The target is the mitochondrial coenzyme Q-binding protein Coq10 of Schizosaccharomyces pombe: MAFRCTLRRLECYRASRLMPYKPSFLFSLISNVNEYERFVPFCQKSKVTEYDPKTGYPTKADLTVGFKGLCETFDSKVVCDPVALTVLADASHHRLFRRLKTHWSIEEASRGRVRVDLEVDFEFASKLHGMMSKFVGSSVASEIIQGFVQQAKIKHKLESENEK

The starting design is a 73-residue minibinder: SKIKEMMEMASTMVDAYEKNKKENGQEEDDDDAPFTVTFPDGEEVVMTRMMILAFLAIMAAITPLYAEEEMEQ

The site is a largely hydrophobic cleft between the target's strands and helices. The binder's second helix lies along it, with I58 against target F97, F122 and F124, and M59 against target F42 and F148. The binder's first helix covers an adjoining surface that includes target P41, F42, F67, K68 and L70. All structures and effects on binding described here come from computation rather than experiment. Each mutant is made from, and compared with, the current lead, which at first is the starting design.

## Mutant 1: M59Q/A67V/E72A

Computed binding goes down with M59Q/A67V/E72A, all in the second helix. Q59 keeps target F42 but exchanges F148 for A141, I144 and a hydrogen bond to the F135 backbone. Residue 67 moves from target F39 to L18, and residue 72 loses its hydrogen bond to target Y21. The binder also shifts. A polar amide among hydrophobic residues is a plausible cause, though it is not tested alone.

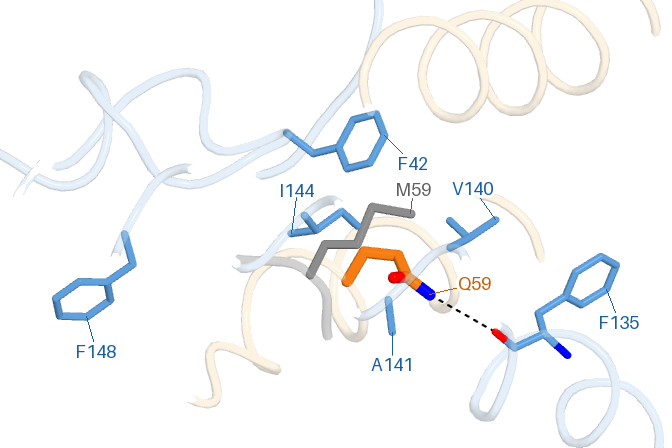
M59Q near target F42, F135, I144 and F148, with the old side chain gray, the new one orange and target residues blue. Here and below, any dashes link polar atoms that lie close in one sampled model; the text follows the consensus of the predictions, so the two can differ.

## Mutant 2: V14D/P64L

V14D/P64L leaves computed binding about the same. In the first helix, aspartate retains valine's contacts with target F67, K68 and L70, and the lysine may make its charge tolerable. In the second, L64 keeps target W104 and trades V40 for Y36 and F39. Neither replacement is kept.

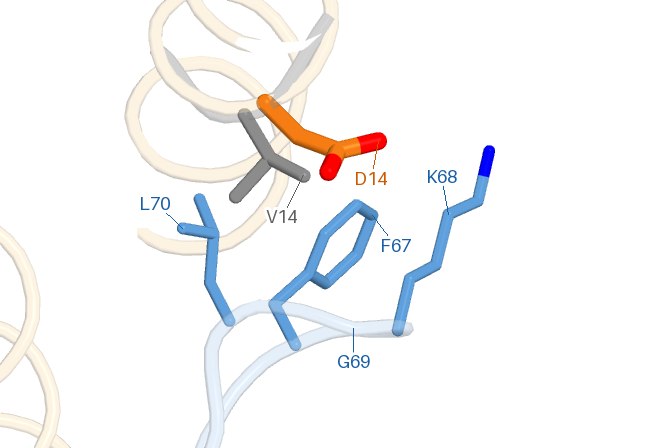
V14D beside target F67, K68 and L70.

## Mutant 3: E68F

E68F is expected to help, and it becomes the current lead. Near the end of the second helix, glutamate rests against target Y21, whereas phenylalanine reaches target M19, L29, I30, F39 and W104. The likely reason for the gain is that this nonpolar pocket can bury a ring much more readily than a carboxylate, which is costly to strip of water. Nearby, binder M71 picks up target L29, although the binder's strands lose contacts with target S139 and V140.

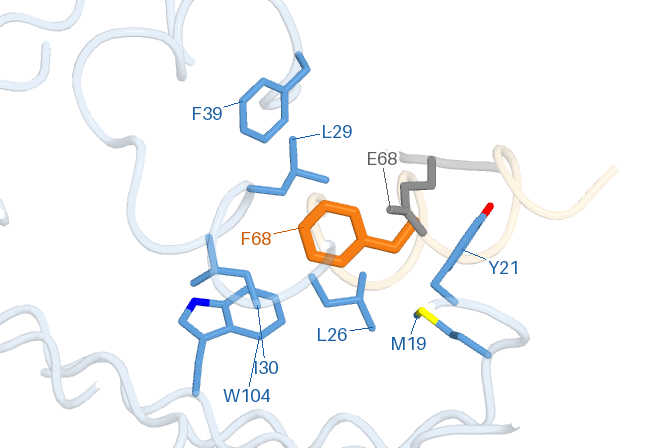
E68F with target M19, Y21, L29, I30, F39 and W104.

## Mutant 4: M6L/M9I

Little change in binding is predicted for M6L/M9I, and it is not retained. On the first helix, L6 adds target F148 to the existing F42 contact, while I9 reaches target I144 where methionine has no consistent partner. Both positions stay hydrophobic, and the added contacts bring no clear benefit.

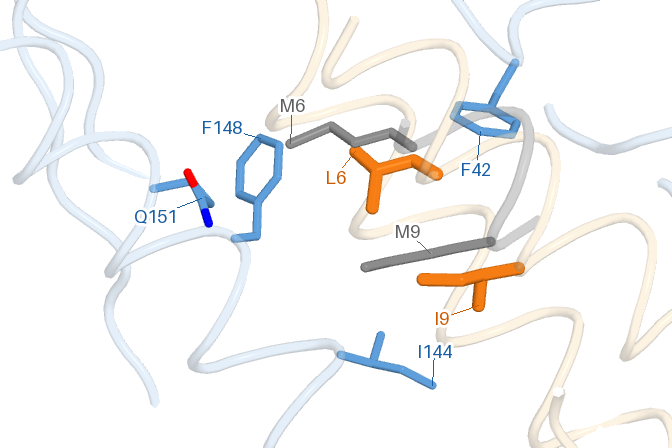
M6L and M9I near target F42, I144 and F148.

## Mutant 5: K2N

With K2N, computed binding holds steady. Lysine at the start of the first helix has no lasting contact in the current lead, and asparagine only grazes target R17. There seems to be little to gain or lose in this exchange, and K2 stays.

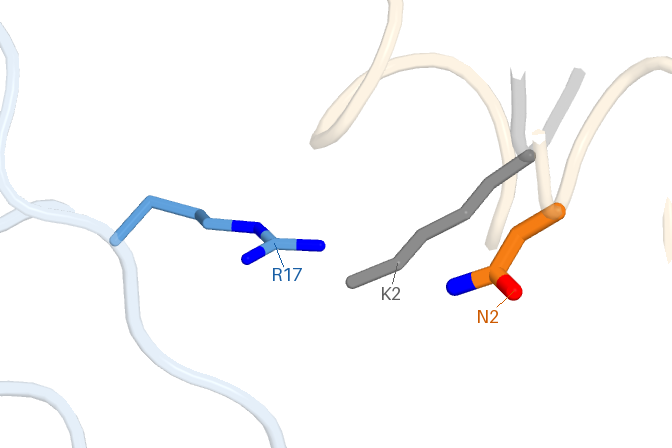
K2N and target R17.

## Mutant 6: M9Q/S11Y

M9Q/S11Y is expected neither to help nor to hurt, and is set aside. Q9 gains contact with target I144. Y11 keeps target F67 and adds F42, but gives up serine's hydrogen bond to target K68. Other first-helix contacts are lost too, so gains and losses may cancel.

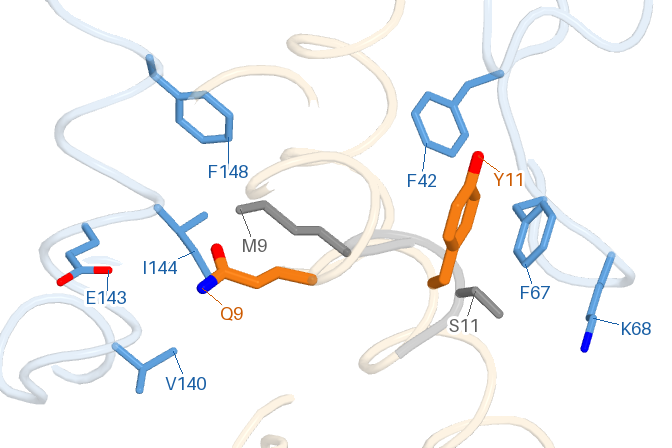
S11Y and M9Q with target F42, F67, K68 and I144.

## Mutant 7: F55Y

F55Y makes no appreciable difference to computed binding. In the second helix, phenylalanine lies against target I145, while tyrosine meets F148 instead. Each ring finds a hydrophobic neighbor, which may explain why the hydroxyl is tolerated. The current lead is unchanged.

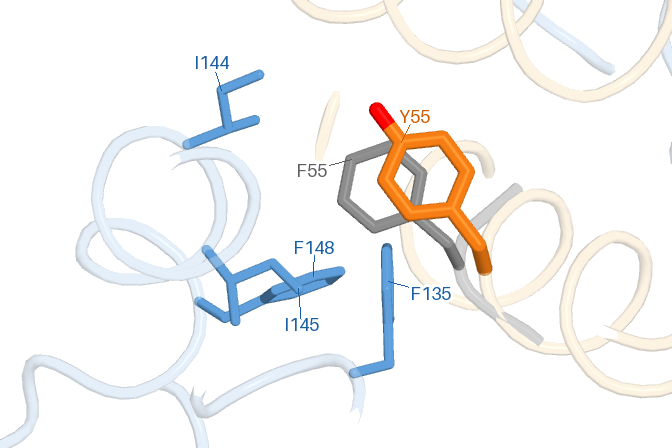
F55Y near target F135, I144, I145 and F148.

## Mutant 8: S11D

Computed binding stays level with S11D, so serine remains. Aspartate still touches target F67 and turns the hydrogen bond with target K68 into a salt bridge, while binder V14 loses contact with that lysine. A charge pair may add little when it replaces an existing polar interaction.

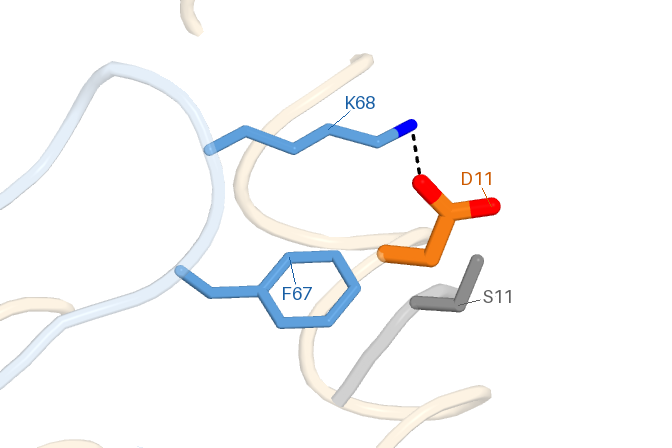
S11D beside target F67 and K68.

## Mutant 9: D32K/I58Q

D32K/I58Q is expected to hurt and is dropped. Reversing the charge at loop position 32 removes a salt bridge to target K127. In the cleft, Q58 keeps target F122 and F124 and forms a hydrogen bond to the E123 backbone, but loses F97 and I145. The binder settles in a different position. The broken charge pair, the polar group in an aromatic pocket, or both could be responsible.

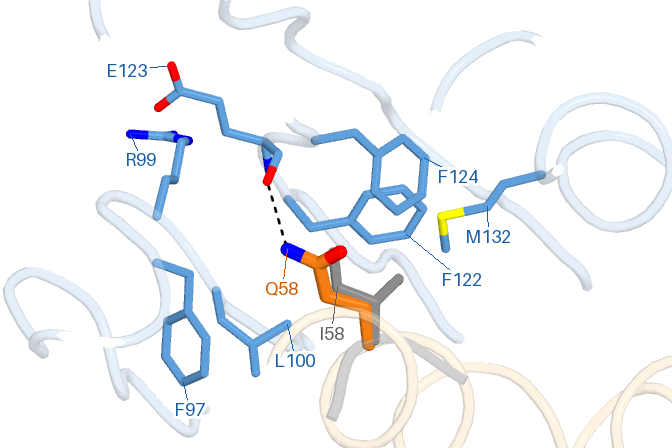
I58Q near target F97, F122, E123 and F124, with the old binder superimposed on the new pose.

## Mutant 10: E18Q

E18Q has essentially no effect on computed binding and is not carried forward. This first-helix glutamate only brushes target G69 and L70, and glutamine is similarly peripheral. The charge appears unimportant here.

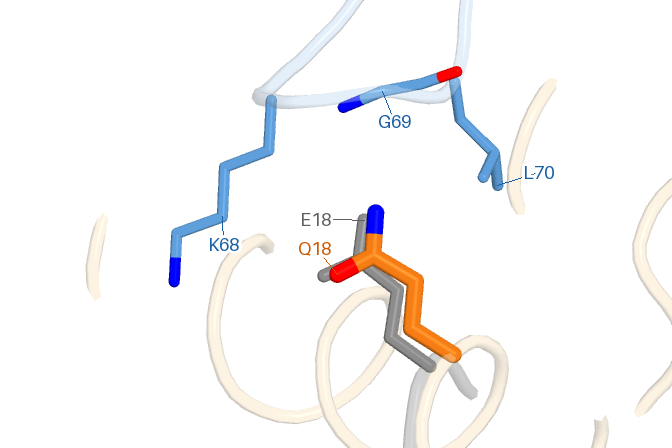
E18Q with target K68, G69 and L70.

## Mutant 11: M51Q/I58A/T63A

With M51Q/I58A/T63A, computed binding goes down sharply, and the current lead stands. M51 packs against target L128 and M132, but glutamine scarcely reaches L128. A58 keeps only target F124, abandoning F97, F122 and I145. A63 still touches target P41 but loses F42 and a hydrogen bond to the P41 backbone. The binder is displaced, probably because its second helix loses packing in several places at once. Both mutants that replace I58 fare worse, which implicates that residue without isolating it.

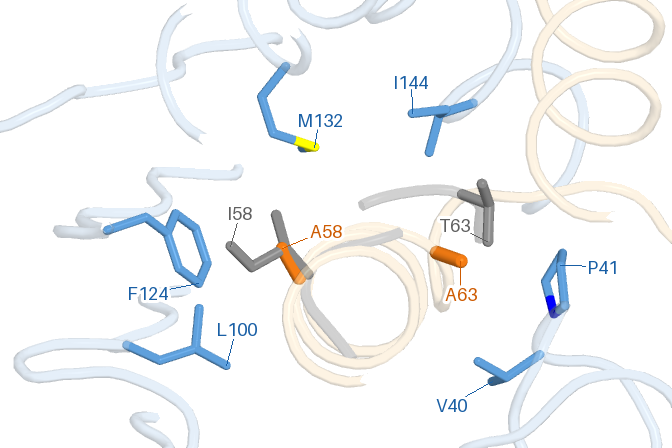
I58A and T63A near target V40, P41 and F124, with the old binder superimposed on the new pose.

## Mutant 12: A10Y

Predicted binding is much the same after A10Y, and alanine stays. The far larger tyrosine has the same partners, target F42 and F67. Meanwhile, binder A60 and T63 lose target F42, and binder V14 loses target F67. The ring may simply redistribute the packing on this surface.

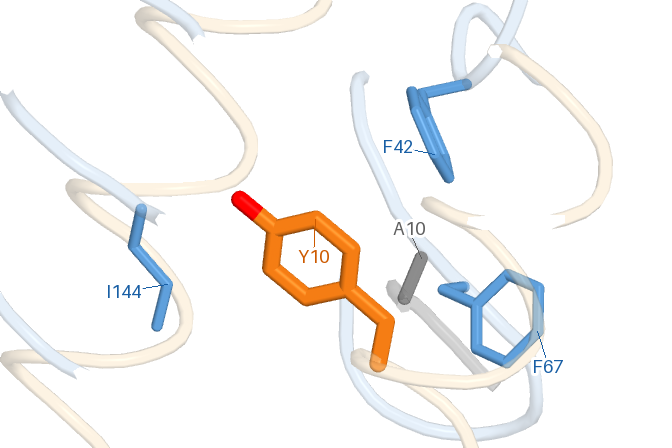
A10Y with target F42, F67 and I144.

## Mutant 13: A67V/F68L

Computed binding goes up slightly with A67V/F68L, which becomes the current lead. Valine touches target P41, as alanine does. L68 keeps target M19 and W104 and exchanges L29, I30 and F39 for L26. This pocket therefore seems to accept an aliphatic side chain as well as an aromatic one, though the small gain cannot be assigned to either replacement.

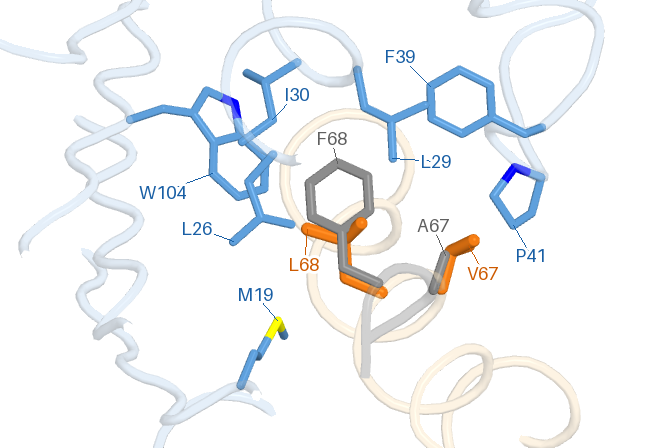
F68L and A67V among target M19, L26, P41 and W104.

## Mutant 14: V14M

V14M is expected to hurt, so valine is retained. Valine spans target F67, K68 and L70, but methionine meets only L70. Binder D15 also loses its salt bridge to target K68, and binder Y17 loses target L70. Since aspartate is tolerated here in mutant 2, compact size may matter more than hydrophobicity.

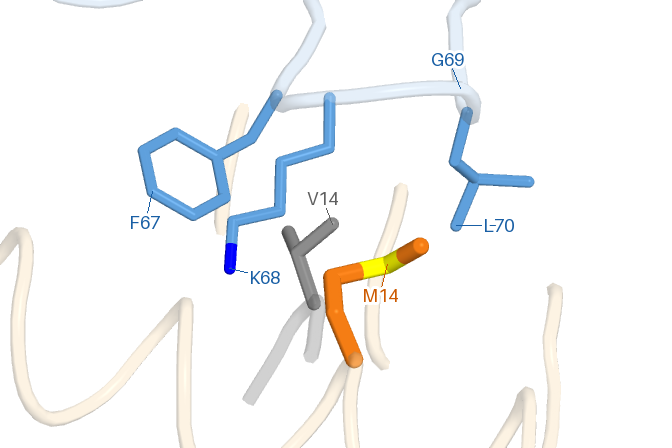
V14M beside target F67, K68 and L70.

## Mutant 15: D41S/A61I

D41S/A61I is predicted to be about neutral and is not kept. Loop residue 41 goes from no regular contact to a glancing one with target V140. In the cleft, I61 keeps target V120 and adds L100. There appears to be room for a larger side chain, but no evident reward for supplying one.

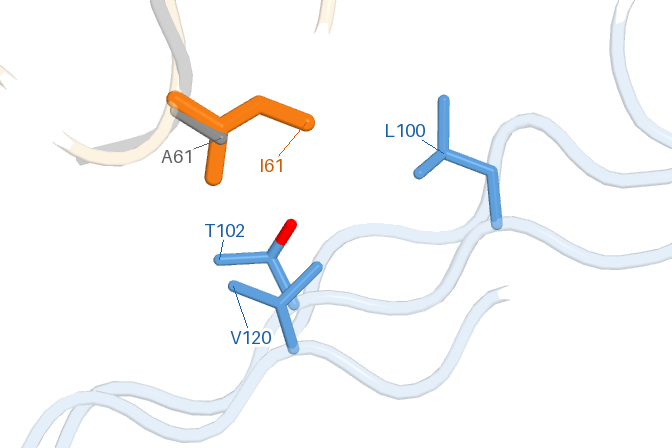
A61I with target L100, T102 and V120.

## Mutant 16: F55W/T63A/E72A

With F55W/T63A/E72A, computed binding goes up, and the mutant becomes the current lead. W55 keeps target I144 but loses M132 and I145, while A63 keeps target P41 but loses F42. A72 preserves the contacts with target P20 and Y21, including a backbone hydrogen bond that needs no glutamate side chain. Binder L68 gains its own backbone hydrogen bond to target Y21. These contacts do not clearly explain the improvement, and no single replacement can take the credit.

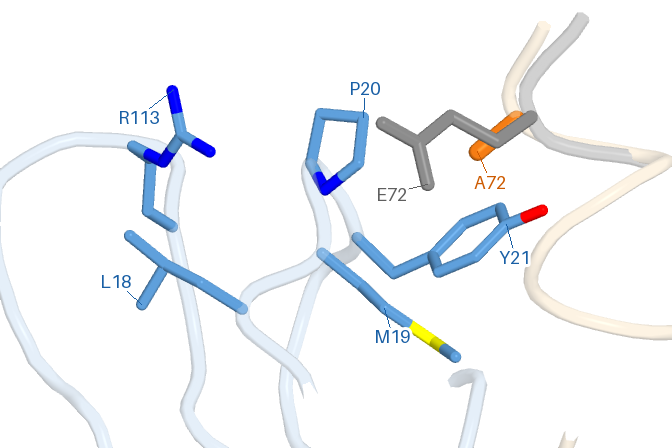
E72A near target M19, P20 and Y21.

## The resulting design

The best design overall is mutant 16: SKIKEMMEMASTMVDAYEKNKKENGQEEDDDDAPFTVTFPDGEEVVMTRMMILAWLAIMAAIAPLYVLEEMAQ

It carries F55W/T63A/A67V/E68L/E72A relative to the starting design, and its predicted binding is far better, with a confidently modelled interface.

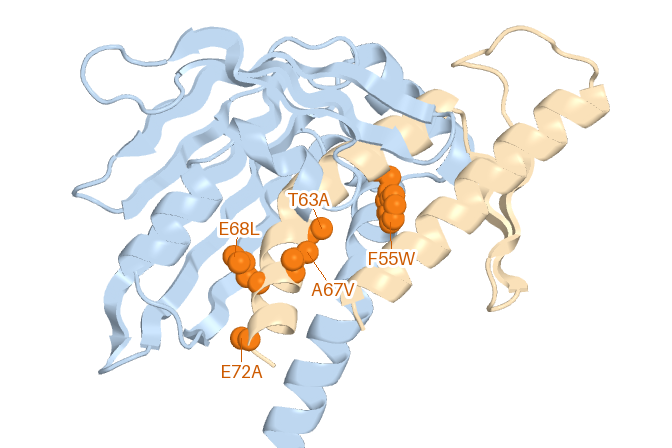
The final complex, with the target pale blue, the binder pale orange and side chains that differ from the start shown as orange spheres.

## What the target asks of a binder

The predictions favor a long helix with a hydrophobic face running through the cleft. The clearest lesson is at binder position 68, where a nonpolar side chain reaches the pocket at target M19 and W104. Phenylalanine outperforms glutamate, and leucine also serves. Bulky nonpolar residues appear to carry the rest of this helix: M51 against target L128 and M132, I58 against target F97, F122 and F124, and M59 against target F42 and F148. That evidence comes from combined replacements, although the presence of A67V and E72A in improved mutants points to M59Q as the liability in mutant 1. Position 55 accepts each aromatic residue tried, and positions 63 and 72 can be alanine in the final combination.

Around the cleft, the models favor a compact residue at binder position 14, next to target F67, K68 and L70. The best design also keeps salt bridges from binder D15, D31, D32 and E69 to target K68, R95, K127 and R17, respectively. Extra contacts at binder positions 6, 9, 11 and 61 offer little predicted return. The changes to avoid, on these predictions, are glutamine at 51, 58 or 59, alanine at 58, methionine at 14 and possibly charge reversal at 32.